# Reading a minibinder's interface with a BclA C-terminal domain-containing protein

The starting design is a 75-residue minibinder that lays two helices across the strands and neighbouring loops of its target, a BclA C-terminal domain-containing protein from Lachnospiraceae. All structures here are computed, and every verdict on binding is a prediction from a modelled interface, not a measurement.

Target sequence: MKEEYYENPCCILDNNICDTKRGFAYFSRSGDIVSDLDTNIIDFNDVPVMTEIFDYNEGSIKIKSAGWYYIQYIINIPYNDEISTSFAIYGNNEALEGTIIEVSNKKSNTTNCYGAQTIVKLEKNTEINIKSLENINLKFAKPYKNSLSIFILKLI

Starting design: SKKKKIEALKDVLSHLSKVFNNKFSFEVGDDDGELKVKIYFHDDDDDDDEEKIKSKLLKEYVEDVVDYFKKKFKN

The predicted pose of the binder on its target:
Amino acid sequence: MKEEYYENPCCILDNNICDTKRGFAYFSRSGDIVSDLDTNIIDFNDVPVMTEIFDYNEGSIKIKSAGWYYIQYIINIPYNDEISTSFAIYGNNEALEGTIIEVSNKKSNTTNCYGAQTIVKLEKNTEINIKSLENINLKFAKPYKNSLSIFILKLI
Amino acid sequence: SKKKKIEALKDVLSHLSKVFNNKFSFEVGDDDGELKVKIYFHDDDDDDDEEKIKSKLLKEYVEDVVDYFKKKFKN
Repeated sequence: MKEEYYENPCCILDNNICDTKRGFAYFSRSGDIVSDLDTNIIDFNDVPVMTEIFDYNEGSIKIKSAGWYYIQYIINIPYNDEISTSFAIYGNNEALEGTIIEVSNKKSNTTNCYGAQTIVKLEKNTEINIKSLENINLKFAKPYKNSLSIFILKLI
Repeated sequence: SKKKKIEALKDVLSHLSKVFNNKFSFEVGDDDGELKVKIYFHDDDDDDDEEKIKSKLLKEYVEDVVDYFKKKFKN
């Protein structure tokens, strides 16, 4: 082979050779924060916002286009009881660097807002979800809008 | 519901603005069943080729978001 070219993540041509599709997604949950008993995944229950490079199923977001992504999540935690746990964004069962939120607080009858973000390279078919360290069932005293949300933006 | 769609649009635009260092602000409303969106871009001095590319990307993403929600709002 006299000449060998490797694929670049960005190229001058339209998306025929490089995966240059733009895309964004936003998923949210209103109300109590409840994790799945088996997986610890926290589901979203509001209408999904997502472009064609995403699929969604029961708390897991499938990335259909390889690239570099900005991902941010926000979680609102009610301290109606003492809580000591952690949350993170997972990609294929591996916590994404910079997304771990550790919480430890006494009962205070307050709700505190936490957030984390990262820029990460994701492969095609990566599944993104939010998990707690252990099973949780965090109840709000009154209906709570956007108790958990995640925003995903493909940068390149 | 239309109210939930407006709130989701505001949430997405807020996140997008944070990603691009608050380089735009917005107003979103419902005018007689039509979605109204105003976008105010804050232009820094952009004598840098890198900043010109980021500004173009931001404008394209803002358009993509607005178009996404305008389609959903009519349905």

Binder helix 1 runs past target Lys145, Tyr26, Phe151 and Leu153, while helix 2 meets target Arg22, Phe24, Val49 and Met50. Mutations always refer to the binder and are made in the working design, the best so far, which changes only when a new design scores above it.

## Design 1

Q: Glu60 in helix 2 packs against target Arg22 and forms a salt bridge with it. What does Glu60→Asp do?

A: The modelled interface improves, and this becomes the working design. Asp60 keeps both interactions. The shorter acid may hold its charge in place more easily, though the contacts show no difference.

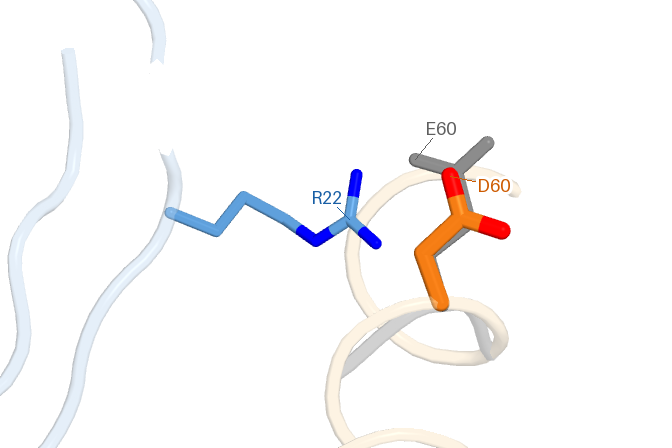
Glu60→Asp beside target Arg22, with the old side chain gray, the new one orange and target residues blue. Here and below, any dashes link polar atoms that lie close in one sampled model; the text follows the consensus of the predictions, so the two can differ.

## Design 2

Q: Val12 rests on target Phe24 and Tyr26, Asp64 pairs with target Arg22, and Phe69 touches target Val49. How does Val12→Leu/Asp64→Pro/Phe69→Met fare?

A: It scores far below the working design, with no reliable placement on the target. Proline is a likely culprit, since it removes the charge and disrupts helical hydrogen bonding, but the mutations are not separated.

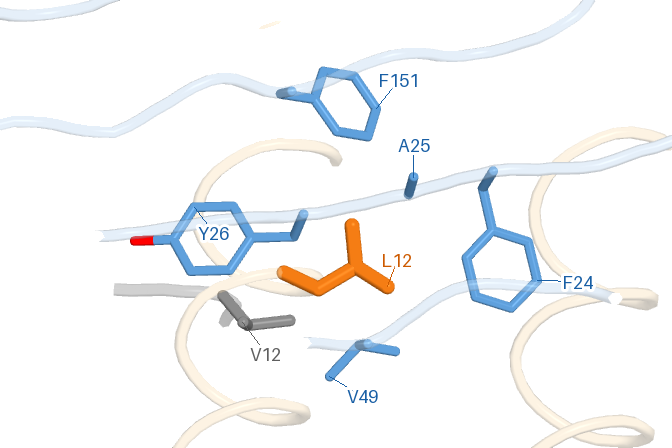
Val12→Leu near target Phe24, Tyr26 and Val49.

## Design 3

Q: Asp60 pairs with target Arg22. Tyr61 lies against target Arg22, Gly23, Phe24 and Leu153, and Tyr68 against target Phe24, Val49 and Met50; both tyrosines hydrogen-bond to target backbone. What follows from Asp60→Glu/Tyr61→Leu/Tyr68→Trp?

A: The modelled interface deteriorates sharply. Glu60 only grazes Arg22, Leu61 shifts to target Phe151 and Leu153, and Trp68 extends to target Thr51. The tyrosines' hydrogen bonds vanish, and binder Asp11 ends up near the like-charged target Asp46. Losing those bonds may let the binder slide.

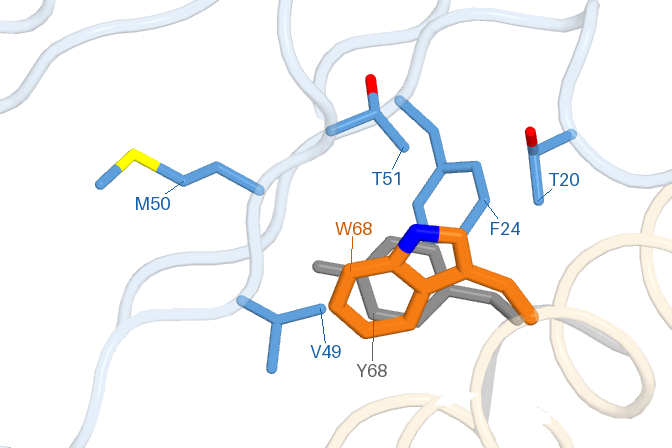
Tyr68→Trp near target Phe24, Val49, Met50 and Thr51.

## Design 4

Q: His15 in helix 1 packs against target Tyr26 and Phe151 and hydrogen-bonds to target Gln72. What happens with His15→Leu?

A: The score is essentially unchanged, so His15 stays. Leucine retains the aromatic neighbours without the hydrogen bond, while binder Val19 loses touch with target Leu153. Packing seems to be the main job of position 15.

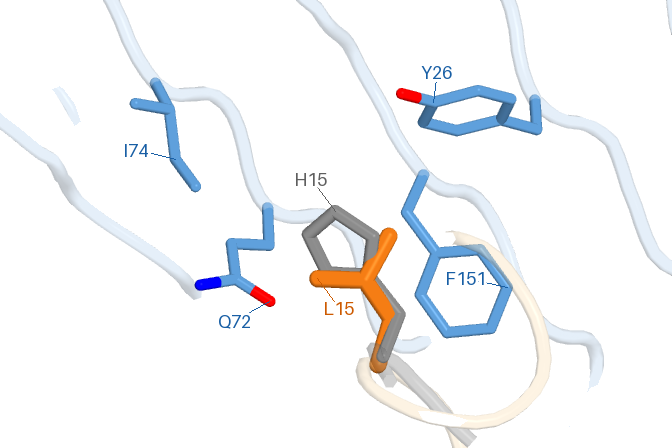
His15→Leu among target Tyr26, Gln72 and Phe151.

## Design 5

Q: Val19 touches target Tyr70 and Leu153, Tyr61 spans target Arg22 to Leu153, and Val65 sits on target Phe24. Where does Val19→Thr/Tyr61→Asn/Val65→Glu land?

A: Far below the working design, and without a dependable pose. All three mutations put polar groups against largely nonpolar surface, probably giving up water for too little in return.

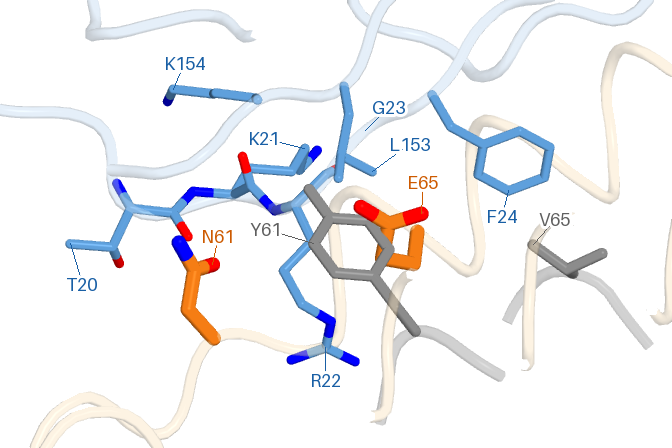
Tyr61→Asn/Val65→Glu near target Arg22, Phe24 and Leu153.

## Design 6

Q: Asp11 packs on target Tyr26 and hydrogen-bonds to it and to target Asn146. Leu16 meets target Leu153, and Tyr68 covers target Phe24, Val49 and Met50. What does Asp11→Ile/Leu16→Ile/Tyr68→Met do?

A: The modelled interface deteriorates severely, leaving the binder's position uncertain. Methionine lacks tyrosine's ring and hydroxyl, and isoleucine branches closer to the backbone than leucine. Either could spoil the fit.

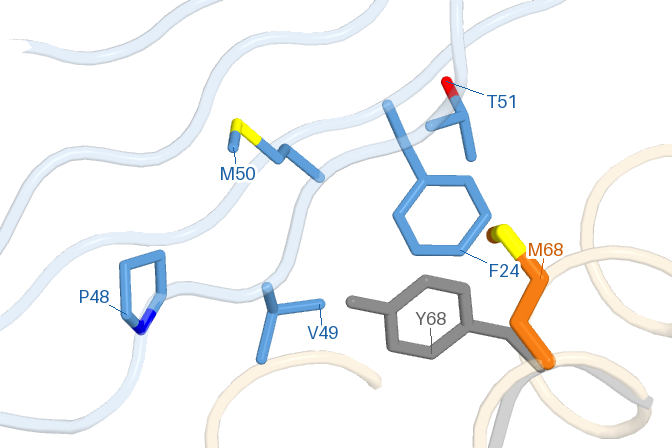
Tyr68→Met near target Phe24, Val49 and Met50.

## Design 7

Q: Lys3 has no lasting target contact, Leu16 touches target Leu153, and Phe69 touches target Val49. How does Lys3→Val/Leu16→Ile/Phe69→Met compare?

A: This design scores far below the working design, and no convincing complex emerges. Positions 16 and 69 remain hydrophobic, so side-chain shape may matter too, although an effect of Val3 cannot be excluded.

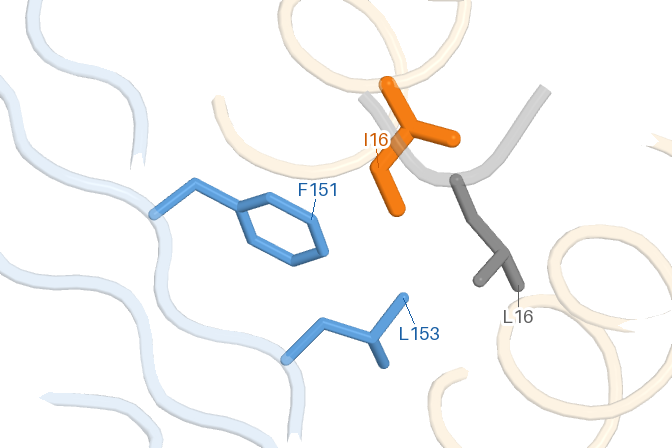
Leu16→Ile beside target Phe151 and Leu153.

## Design 8

Q: Asp11 hydrogen-bonds to target Tyr26 and Asn146. What does Asp11→Ile do alone?

A: It scores about level and is not kept. Ile11 still lies on Tyr26, where nonpolar packing may offset the lost hydrogen bonds. This points toward the other mutations as the trouble in design 6.

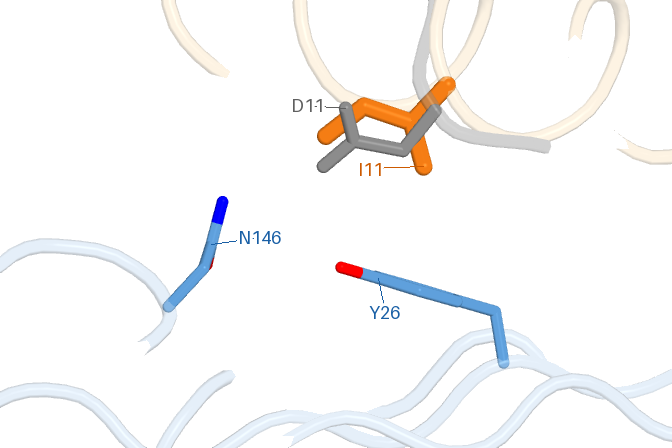
Asp11→Ile beside target Tyr26 and Asn146.

## Design 9

Q: Ala8 just brushes target Val49, Asp11 bonds to target Tyr26 and Asn146, and Asp60 pairs with target Arg22. What comes of Ala8→Asn/Asp11→Ile/Asp60→Leu?

A: It scores above the working design and replaces it. Asn8 packs against Val49, Ile11 against Tyr26, and Leu60 against Arg22, whose long side chain offers nonpolar surface. Binder Lys4 gains a salt bridge to target Asp46. Binder Tyr61 trades its contact with target Gly23 for a hydrogen bond to the backbone of target Leu155, and binder Val19 leaves target Leu153. Added packing may outweigh the lost polar contacts, but no single mutation can be credited.

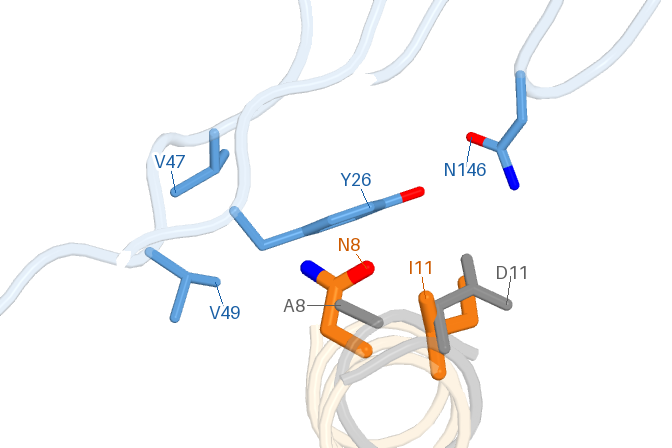
Asp11→Ile/Ala8→Asn near target Tyr26, Val49 and Asn146.

## Design 10

Q: Ile11 rests on target Tyr26. Tyr68 and Phe69 both meet target Val49, with Tyr68 also bonding to the backbone of target Met50. What about Ile11→Leu/Tyr68→Gln/Phe69→Ala?

A: The modelled interface deteriorates greatly, and the binder has no clear docking position. Removing two adjacent rings probably strips much of the cover from the target's hydrophobic loop.

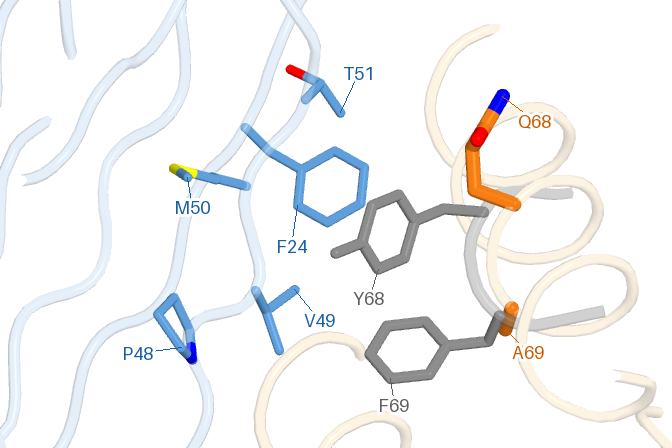
Tyr68→Gln/Phe69→Ala near target Phe24, Val49 and Met50.

## Design 11

Q: His15 still contacts target Tyr26, Phe151 and Gln72. How does His15→Leu fare in the current working design?

A: Again the score hardly moves, and histidine is retained. Leu15 packs on both aromatic rings, and binder Lys4 adds packing against target Asp46. The Gln72 hydrogen bond appears dispensable in both backgrounds.

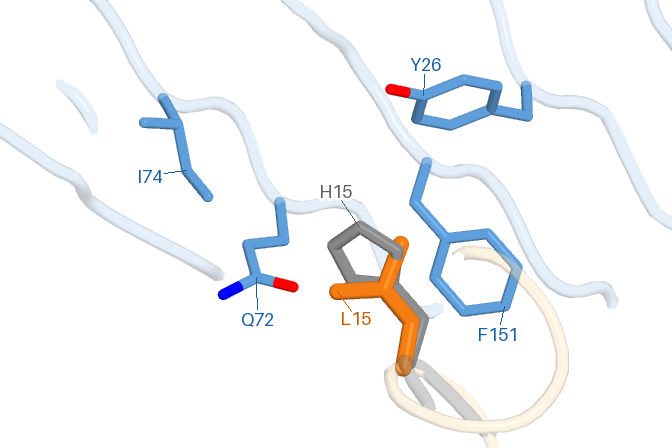
His15→Leu beside target Tyr26, Gln72 and Phe151.

## Design 12

Q: Leu16 meets target Leu153, Lys18 skims target Gln72, and Leu60 lies along target Arg22. What is the effect of Leu16→Phe/Lys18→Arg/Leu60→Phe?

A: The design scores far below the working design and lacks a trustworthy pose. Every side chain grows, and crowding at position 16 is one plausible cause.

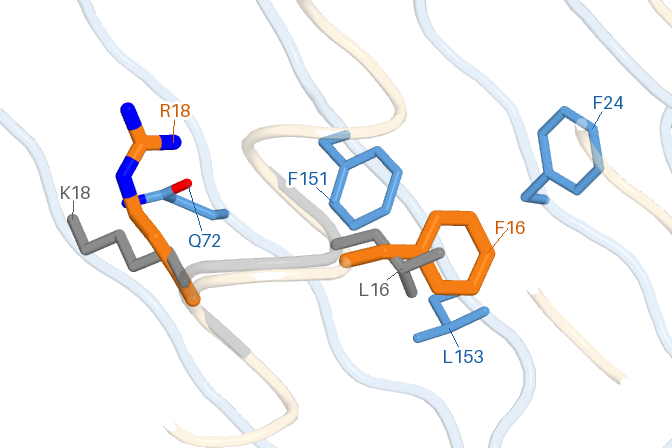
Leu16→Phe/Lys18→Arg near target Gln72, Phe151 and Leu153.

## Design 13

Q: Leu60 touches target Arg22, while Tyr68 and Phe69 cover the target loop around Val49. How does Leu60→Phe/Tyr68→Pro/Phe69→Leu turn out?

A: The modelled interface deteriorates drastically, with no settled arrangement of the two proteins. Proline cannot supply tyrosine's broad face or hydroxyl, and it may also kink helix 2.

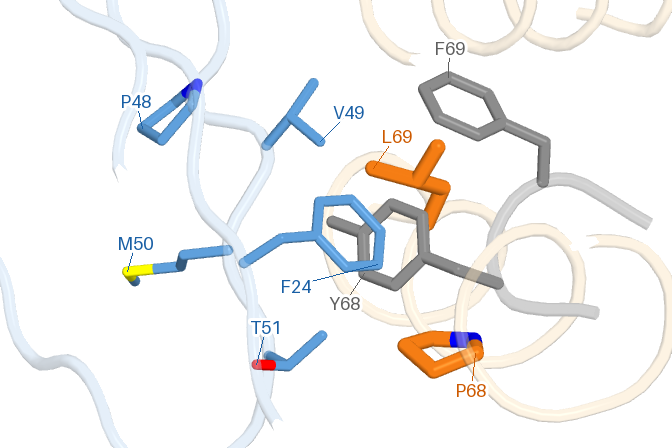
Tyr68→Pro/Phe69→Leu near target Phe24, Val49 and Met50.

## Design 14

Q: Leu16 contacts target Leu153, Leu60 contacts target Arg22, and Tyr68 bonds to the backbone of target Met50. What does Leu16→Phe/Leu60→Arg/Tyr68→Trp give?

A: It scores far below the working design, and its placement is unreliable. Arg60 would bring positive charge next to Arg22, and the larger rings may not fit. Any of these could contribute.

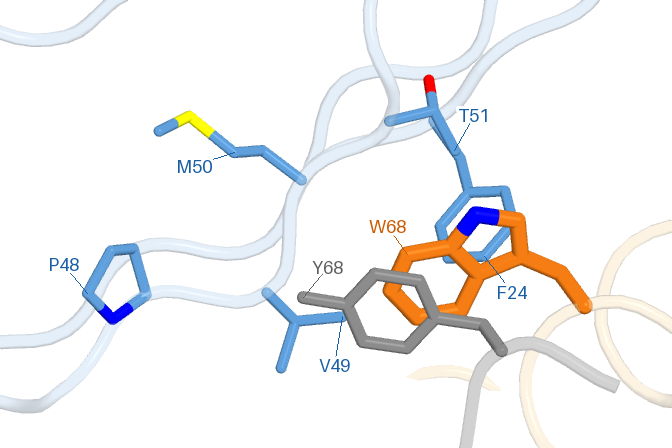
Tyr68→Trp beside target Phe24, Val49 and Met50.

## Design 15

Q: Asn8 packs against target Val49, Lys18 grazes target Gln72, and Phe41, in a binder strand, has no regular target contact. What happens with Asn8→Ala/Lys18→Arg/Phe41→Tyr?

A: The score stays about the same, and the working design stands. Ala8 scarcely reaches Val49, neither Arg18 nor Tyr41 holds a target contact, and binder Lys4 loses its salt bridge to target Asp46. That bridge and Asn8 therefore seem nonessential.

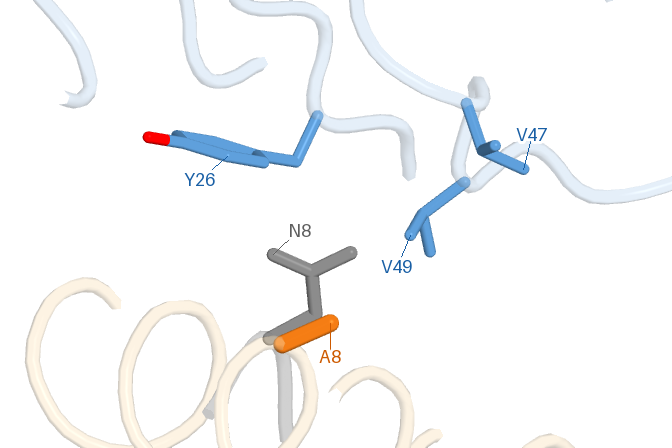
Asn8→Ala near target Tyr26, Val47 and Val49.

## Design 16

Q: Tyr61 and Asp64 both engage target Arg22, and Tyr68 lies over target Phe24, Val49 and Met50. Where does Tyr61→Lys/Asp64→Thr/Tyr68→Arg score?

A: Far below the working design, with no credible pose. Both tyrosine rings and a salt bridge partner are gone, and the added positive charge probably suits neither Arg22 nor the hydrophobic patch.

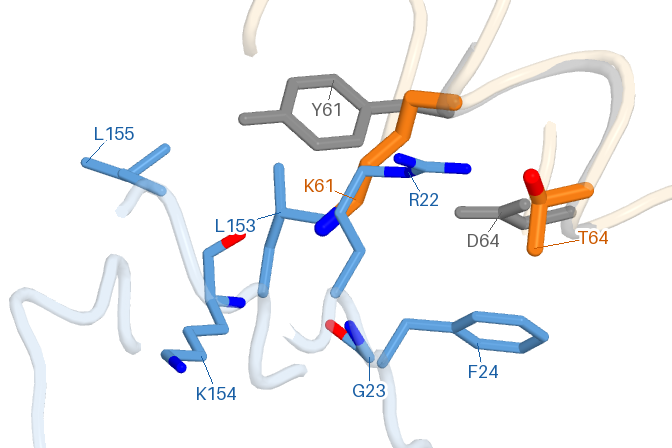
Tyr61→Lys/Asp64→Thr near target Arg22, Phe24 and Leu153.

## Design 17

Q: Glu7 forms a salt bridge with target Lys145, Ile11 touches target Tyr26, and Leu60 touches target Arg22. What results from Glu7→Leu/Ile11→Leu/Leu60→Phe?

A: The modelled interface deteriorates. Leu11 and Phe60 keep their predecessors' partners, but Leu7 makes no steady contact. The missing salt bridge is the most visible explanation, though poorer fit at the other two positions remains possible.

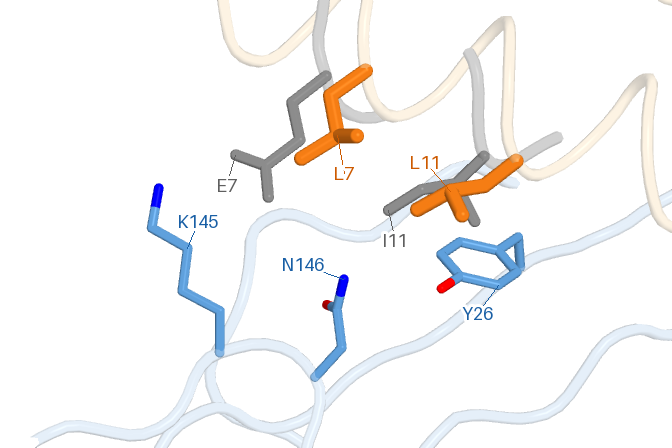
Ile11→Leu/Glu7→Leu near target Tyr26, Lys145 and Asn146.

## Design 18

Q: Asn8 meets target Val49, Val19 meets target Tyr70, and Tyr68 reaches target Phe24, Val49 and Met50. How does Asn8→Met/Val19→Trp/Tyr68→Val do?

A: It scores far below the working design, and the model cannot place it with confidence. Valine is probably too short to stand in for Tyr68, while tryptophan may overcrowd position 19.

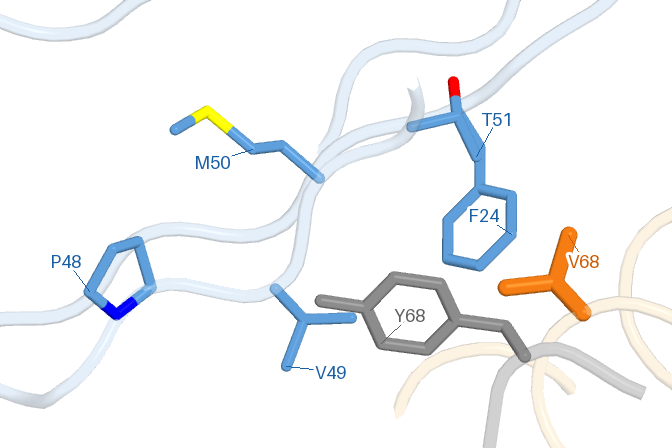
Tyr68→Val near target Phe24, Val49 and Met50.

## Design 19

Q: Binder Asn22 sits in a loop, and Ile53 and Glu63 in helix 2; none steadily touches the target. What does Asn22→Val/Ile53→Leu/Glu63→Lys do?

A: The modelled interface improves, and all three mutations are kept. The new residues make no steady target contact either. Elsewhere, binder Lys4, Asn8 and Phe20 gain packing against target Asp46, Tyr26 and Leu153, respectively. The helices may be seated a little differently, but the contacts do not show which mutation is responsible.

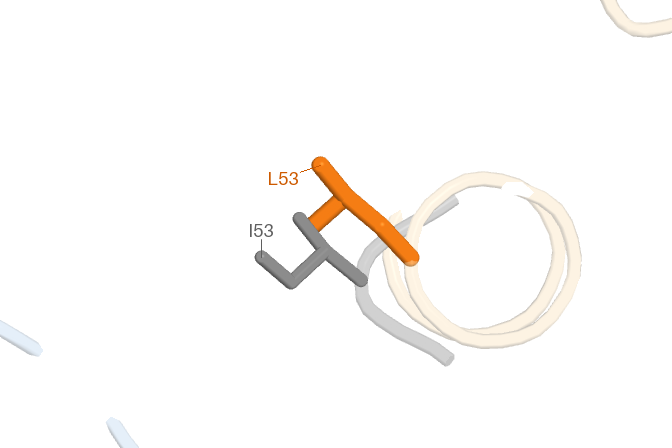
Ile53→Leu, with no target residue close enough to be drawn.

## The resulting design

Design 19 is the best overall. It scores far above the starting design, has a confidently predicted interface, and carries Ala8→Asn/Asp11→Ile/Asn22→Val/Ile53→Leu/Glu60→Leu/Glu63→Lys.

Final sequence: SKKKKIENLKIVLSHLSKVFNVKFSFEVGDDDGELKVKIYFHDDDDDDDEEKLKSKLLKLYVKDVVDYFKKKFKN

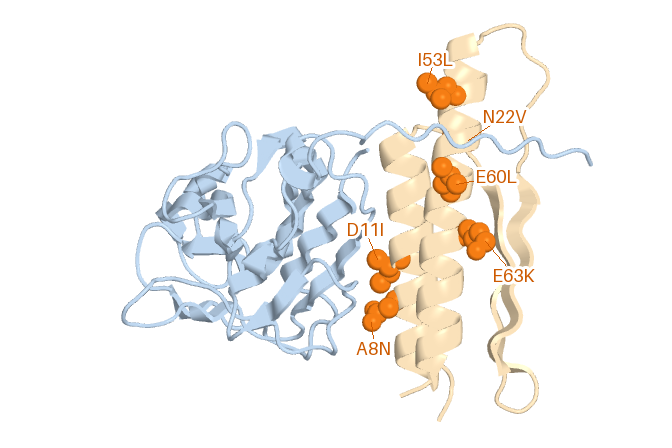
The final complex, with the target pale blue, the binder pale orange and side chains that differ from the start as orange spheres.

## What this target wants from a binder

The predictions favor hydrophobic cover over target Phe24, Tyr26, Val49 and Leu153, framed by tyrosines that reach the target backbone. In the final model, binder Tyr68 hydrogen-bonds to target Met50, and binder Tyr61 to target Lys154 and Ile156. Binder Val12, Leu16, Val19, Val65 and Phe69 fill in the nonpolar face, joined by Phe20. Every design that changes either tyrosine or any of those five scores far below its working design, though always with several mutations at once, so individual requirements remain inferences.

Around the edges, the predictions favor keeping acids at binder positions 7 and 64, opposite target Lys145 and Arg22. Other sites are more forgiving: position 11 takes aspartate or isoleucine against target Tyr26, position 15 takes histidine or leucine, and position 60 works with aspartate or leucine beside target Arg22.

The modelled results argue against proline in helix 2, polar or charged replacements on the hydrophobic face, and extra positive charge directly facing target Arg22. They also discourage resizing the central side chains, even when the replacement is just as hydrophobic.